Designing an antibody Fv against Burkholderia citramalate synthase

The target is citramalate synthase from Burkholderia, possibly a single domain of it: MDDEVCTTHTHVARPRVMQTTSERYRGIVHLHRIGEDPGTSEQYDTEGDFASDVEARDAARTLARRLLEEQIQGHEKAQGID

The starting Fv, with each chain numbered sequentially and its residues marked H: (heavy) or L: (light) to distinguish them from the target's, is: VH: QVQLQESGPGLVKPSETLSLTCTVSGGSVSNSKYSWGWIRQPPGKGLEWIGSIYSSGITDYNPSLKSRVTISVDTSKNQFSLKMNSMTAADTAVYYCARDNPLNPWPGVILRTNAFGYWGQGTLVTVSS VL: QSALTQPPSVSGAPGQRVAISCTGSSANIGAGHKVHWYQQLPRTAPKLLIYGNDKRLSGVPDRFSGSQSGTSASLVITGLQPEDEADYFCQSRDSSLGALVFGTGTKVTVL

The two are predicted to dock like this:
């Protein structure tokens, strides 16, 4: 499971699930640029948690595809969190 | 707005354990968007990251200090804490608690950064007999 | 020794441009780790200015800009003002140390 990878010609995204409480799960994605050390990955989380790891995995996969699609313009145009 | 305030003793004897607490107001230590860190600064010198704790309970410690550091969260008091064993004069510093600075690249998505956006005012800890 | 090295001081007259270098290595900036910049006024906590190499935090004047190239980063202040007199620190992650690391600090003096 931890070997799931989505790749474009510029980036690698690794969708994962993180357990946040005994009964809650969060989708996360580790994203790094091709040619950089995977240890430099930026972590993106879904804002909400899910009741099942299956839902969290589906959300993480969706987030990974979106991140890869948005790399031309997207993730660096971020709003501050208040 | 979120505010952080350090509390604890300003004087610690050599070999004793430092115990500091950061009280969070205007936000929650259990909020899954954030992680919480401790950073120190010897008088007139640079900054050193001690460690951070994430909303999941996972800790990340500076390996140079890891053997004597414990960071923890008390959700009932909305606090997180630092314990550092075996203090020496070299540990004299201003100690800061801080919250990271996550971003929203679009609604419902959090980008985690290693930056610290909110800091307490700092508390001087002197290690002296 | 420090993983991120900065000049101890820089100075400029009001209205001038100053640049602060942050020199790293292949284990930190050169590996692709992002650089953040902090301003520390005397006897106060650091304040985040720039994150992710070049992104200004909301409320930070646009005369502050950051950049990264190779193993180094730079903070530039244009139109220097008296209130910019402070210490400035870069920050990144170092893979070989396994730690967040701060630069050695630069005192900016406004003449």

All structures and binding changes here are a model's predictions, not measurements.

Step 1 makes H:Leu111Tyr and L:Lys55Ala. The leucine, in CDR-H3, lies against Glu42 and Tyr44 on a target strand, while the lysine has no lasting contact. The variant scores level with the starting design, which remains the baseline. The tyrosine keeps both contacts and adds a hydrogen bond to Glu42, so a larger side chain seems to fit without clear benefit.

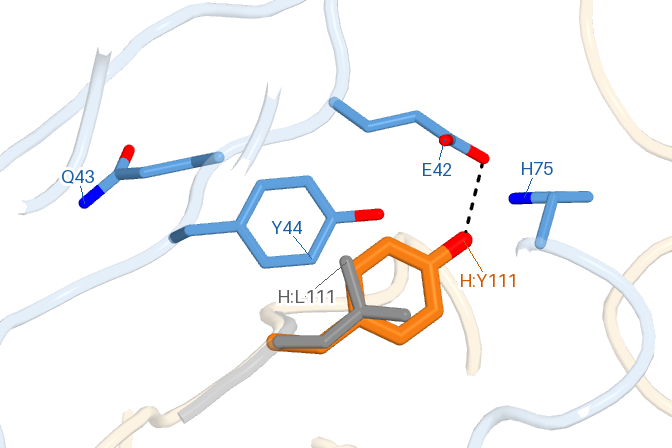
H:Leu111Tyr beside Glu42 and Tyr44, with the old side chain gray, the new one orange and target residues blue. Only one of the repeated predictions is pictured each time, with dashes for its possible hydrogen bonds; the description keeps to bonds found in a majority of the models.

Step 2 combines H:Ser55Tyr, H:Val109Tyr and H:Ile110Trp. The serine grazes Arg26, the valine rests on Tyr44 and Leu63, and the isoleucine touches Glu47 while pairing backbones with Asp45. This design is far less likely to bind, by the model, and is dropped. It has no reliable pose. Two adjacent aromatic rings may crowd CDR-H3 where it meets the strand.

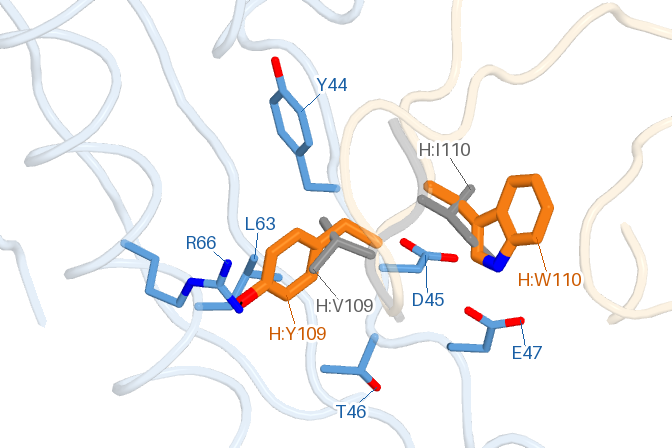
H:Val109Tyr and H:Ile110Trp near Tyr44, Asp45, Glu47 and Leu63.

Step 3 tests H:Asn104Arg alone, at a CDR-H3 position that hardly reaches Glu47. The mutation is computed to be favorable and enters the baseline. Arginine forms a salt bridge with Glu47, probably because its length and positive charge suit a carboxylate at the edge of asparagine's reach.

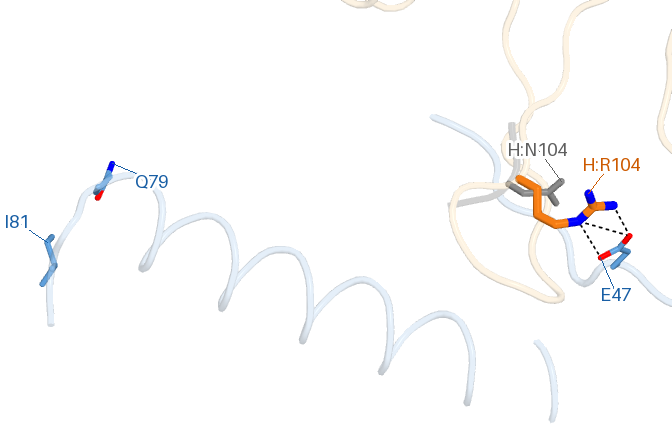
H:Asn104Arg with Glu47, Gln79 and Ile81.

Step 4 introduces H:Ile58Leu, H:Arg112Thr and L:Gly32Phe. The isoleucine has no stable contact, and the glycine skims Glu36 and Thr40. The arginine, though near the like-charged Arg26, pairs backbones with Gln43 and makes a salt bridge to Asp45. The variant scores far below the baseline and is discarded. The model cannot place it confidently. Losing the salt bridge is a plausible cause, as is replacing glycine with a bulky ring.

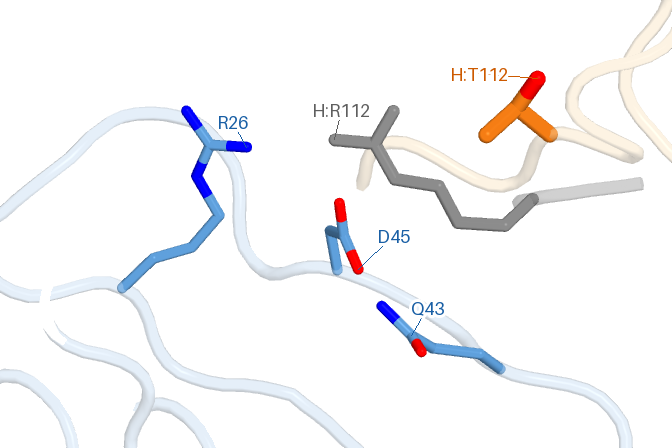
H:Arg112Thr with Arg26, Gln43 and Asp45.

Step 5 pairs H:Ser55Tyr with H:Gly108Gln. The serine, in CDR-H2, has no persistent contact in this baseline, and the glycine's backbone makes two kinds of hydrogen bond to Glu47. The pair is computed to be unfavorable and is set aside. The tyrosine gains packing and a hydrogen bond with Arg26, but the glutamine retains only the backbone-to-backbone bond. That loss may outweigh the gain in this setting.

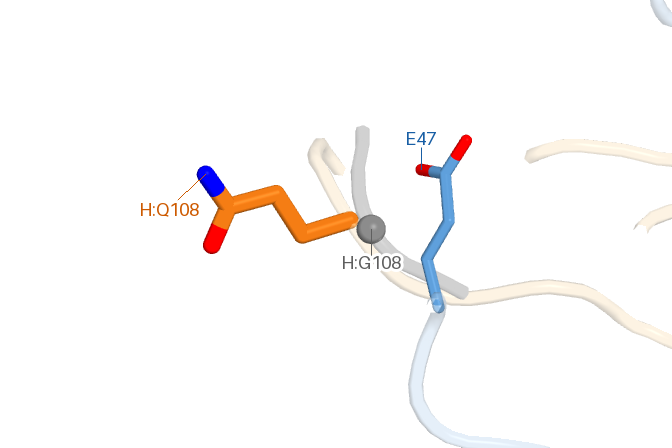
H:Gly108Gln next to Glu47.

Step 6 makes H:Lys33Asn and H:Leu111Lys. The lysine, in CDR-H1, only brushes Glu47, and the leucine sits on Glu42 and Tyr44. The result is more likely to bind, by the model, and becomes the baseline. H:Asn33 packs against Ile81 in the target's C-terminal tail, while H:Lys111 keeps the Tyr44 contact and forms a salt bridge with Glu42. Either could supply the gain.

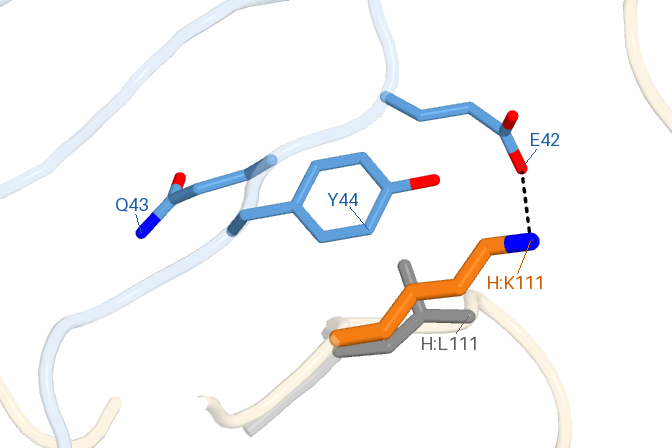
H:Leu111Lys along Glu42, Gln43 and Tyr44.

Step 7 combines H:Ser32Val with H:Ser55Tyr and H:Gly108Gln. H:Ser32 hydrogen-bonds to Arg26, H:Ser55 lightly touches it, and the glycine pairs backbones with Glu47. The variant scores above the baseline, and all three mutations are carried forward. The valine packs on Thr20, which the tyrosine just reaches, and the glutamine preserves the backbone bond. H:Trp106 also gains contacts with Leu63 and His75. Since two of these mutations were unfavorable together in step 5, the difference probably lies in the valine or the changed background.

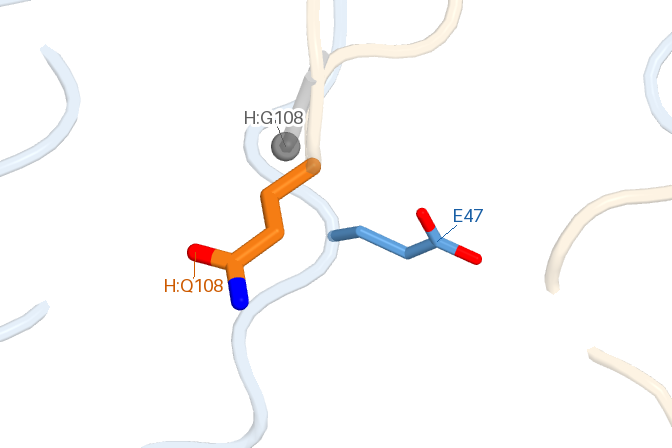
H:Gly108Gln shown with Glu47.

Step 8 applies two reversions, H:Asn33Lys and H:Arg104Asn. The asparagine now hydrogen-bonds to Arg26 and Glu47, the arginine bridges to Glu47 and pairs backbones with Gln79, and both touch Ile81. The change is computed to be strongly unfavorable and is rejected. Neither replacement keeps a firm contact, the pose shifts, and H:Tyr34, H:Arg99 and H:Pro102 lose contacts with Ile81 or Asp82. Together, the two baseline residues appear to secure the tail.

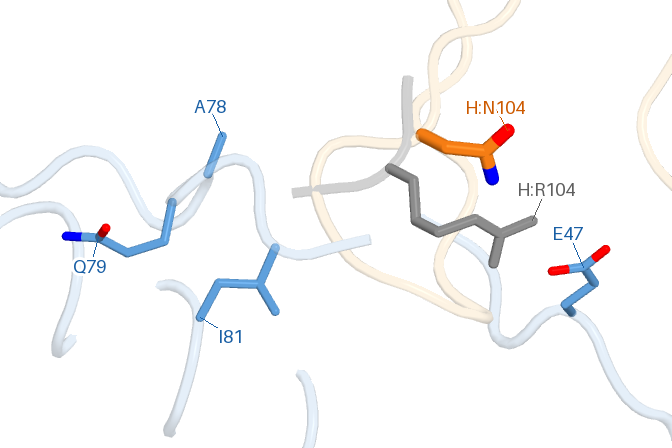
H:Arg104Asn with Glu47, Gln79 and Ile81.

Step 9 tries H:Lys111Leu and H:Thr113Leu. The lysine engages Glu42 and Tyr44, whereas the threonine has no regular partner. The design is about as likely to bind, by the model, so the baseline stands. H:Leu111 packs on both target residues, and H:Leu113 finds no steady contact. The Glu42 salt bridge looks dispensable, which hints that H:Asn33 mattered more in step 6.

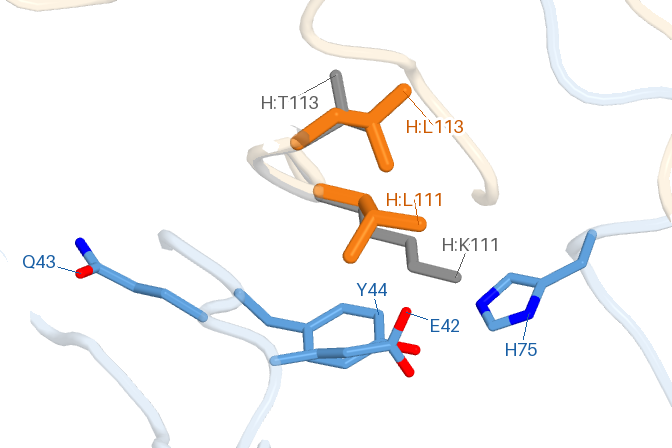
H:Lys111Leu and H:Thr113Leu, with Glu42, Tyr44 and His75.

Step 10 makes L:Ala31Leu and L:Gly32Val in CDR-L1. Both small residues graze Glu36 and Thr40, and the alanine also brushes Asp37. The variant scores far below the baseline and is not kept. The new side chains make only faint contact, while packing is lost between H:Arg112 and Asp45 and between L:Lys34 and Glu42. Branched hydrophobic groups may distort the loop or suit this acidic patch poorly.

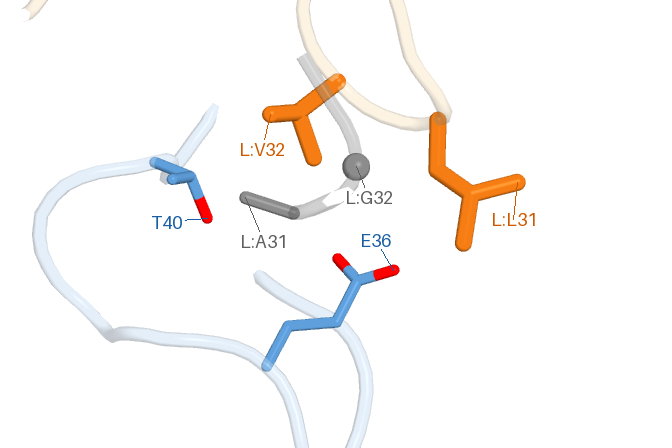
L:Ala31Leu and L:Gly32Val near Glu36 and Thr40.

Step 11 joins H:Pro102Phe to L:Gly32Gln. The proline packs on Ile81 and shares a backbone hydrogen bond with it, and the glycine lies lightly against Glu36 and Thr40. By the model, this design is much less likely to bind, and it is dropped. The phenylalanine contacts Asp82 instead, H:Asn33 and H:Arg104 lose Ile81, and the glutamine scarcely meets Glu36. The proline may shape the site that holds the tail, though the glycine's loss could also contribute.

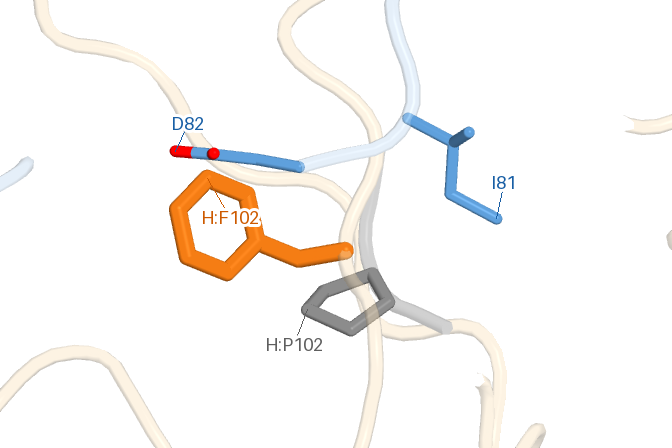
H:Pro102Phe beside Ile81 and Asp82.

Step 12 introduces L:Ala31Asn and L:Lys55Arg. The alanine skims Glu36, Asp37 and Thr40, and the lysine, in CDR-L2, now rests on Glu76. The pair is computed to be roughly neutral, leaving the baseline unchanged. The asparagine packs on Asp37 and Thr40, while the arginine hydrogen-bonds to the Glu76 backbone and touches Lys77. The contacts do not explain why these additions bring no gain.

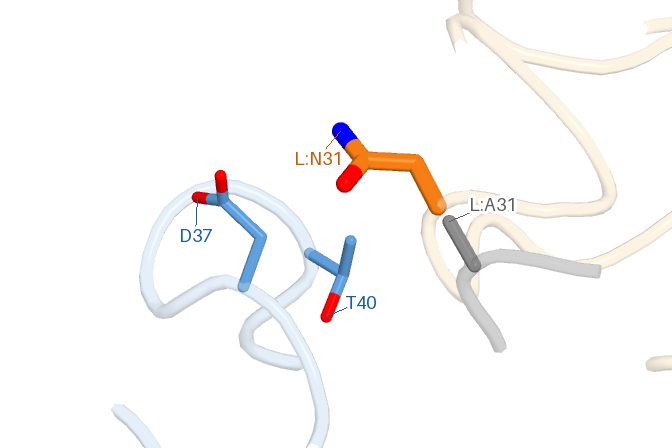
L:Ala31Asn with Asp37 and Thr40.

Step 13 tests H:Asn33His and L:Tyr51Trp. The asparagine links Arg26, Glu47 and Ile81, and the framework tyrosine hydrogen-bonds to the backbone of Ala78. The variant scores below the baseline and is discarded. Histidine keeps the Arg26 bond but merely packs on Glu47, tryptophan merely packs on Ala78, and H:Pro102 loses its backbone bond to Ile81. The larger rings seem to trade well-placed hydrogen bonds for less useful packing.

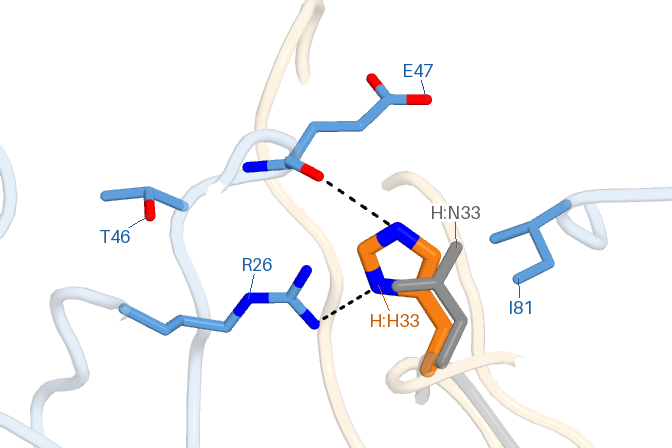
H:Asn33His among Arg26, Glu47 and Ile81.

Step 14 makes H:Tyr34Phe, H:Lys111Met and L:Ser95Leu. The tyrosine touches Ile81 and hydrogen-bonds to Asp82, the lysine engages Glu42 and Tyr44, and the serine grazes Asp37. The design scores about even with the baseline, which is retained. Phenylalanine packs on Ile81 and Asp82, methionine on Tyr44 and His75, and leucine on Asp37. Either the lost polar bonds matter little or the new packing offsets them.

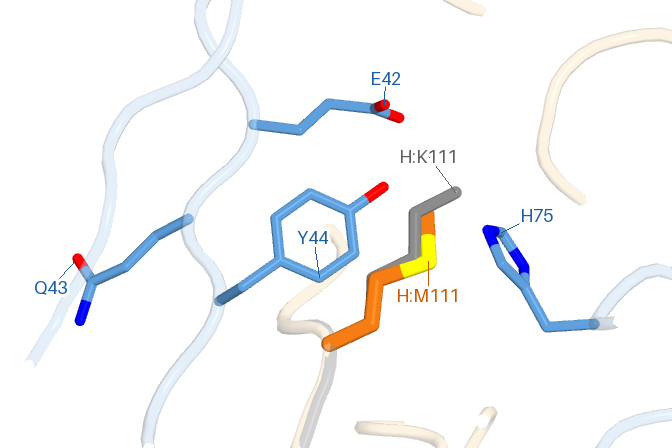
H:Lys111Met with Glu42, Tyr44 and His75.

Step 15 combines H:Arg99Leu, H:Ile110Asn and L:Lys55Pro. The arginine forms a salt bridge with Asp82, the isoleucine pairs backbones with Asp45 and packs on Glu47 and Ile81, and the lysine touches Glu76. The set is computed to be very unfavorable and is rejected. No dependable pose emerges. Removing a charge pair and a hydrophobic contact may release the tail, and proline may strain CDR-L2.

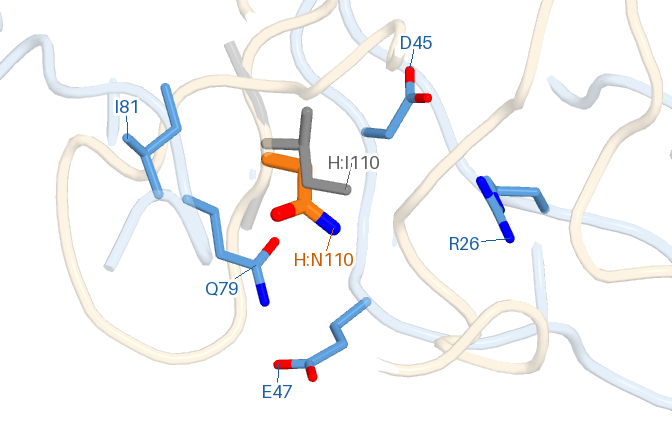
H:Ile110Asn near Asp45, Glu47 and Ile81.

The best design is the one from step 7, carrying H:Ser32Val, H:Lys33Asn, H:Ser55Tyr, H:Asn104Arg, H:Gly108Gln and H:Leu111Lys. It has a confidently predicted interface and is far more likely to bind than the start, by the model. Its sequence is: VH: QVQLQESGPGLVKPSETLSLTCTVSGGSVSNVNYSWGWIRQPPGKGLEWIGSIYYSGITDYNPSLKSRVTISVDTSKNQFSLKMNSMTAADTAVYYCARDNPLRPWPQVIKRTNAFGYWGQGTLVTVSS VL: QSALTQPPSVSGAPGQRVAISCTGSSANIGAGHKVHWYQQLPRTAPKLLIYGNDKRLSGVPDRFSGSQSGTSASLVITGLQPEDEADYFCQSRDSSLGALVFGTGTKVTVL

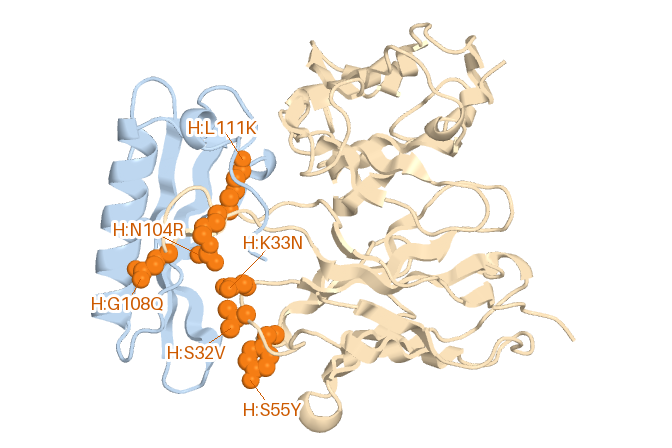
The final complex, with the target pale blue, the binder pale orange and side chains that differ from the start as orange spheres.

The predictions favor a CDR-H3 that pairs its backbone with Gln43, Asp45 and Glu47 and offers positive charge to acidic partners: H:Arg104 to Glu47, H:Arg112 to Asp45 and H:Arg99 to Asp82. Only the first of these is tested in isolation. They also favor a small polar residue at H:33, with H:Pro102 and an aromatic H:34 around Ile81. H:Trp106, never varied, covers the helical surface from Leu63 to His75, beside compact hydrophobic residues at H:109 and H:110. Position H:111 accepts leucine, tyrosine, lysine or methionine against Tyr44.

The predictions argue against bulky rings at H:109 and H:110, removing the arginines, loosening the hold on the tail, or replacing L:Gly32. Every variant lacking that glycine scores far lower, although, as with the other warnings, the evidence comes from combined mutations. Extra contacts at the light-chain edge bring no predicted gain.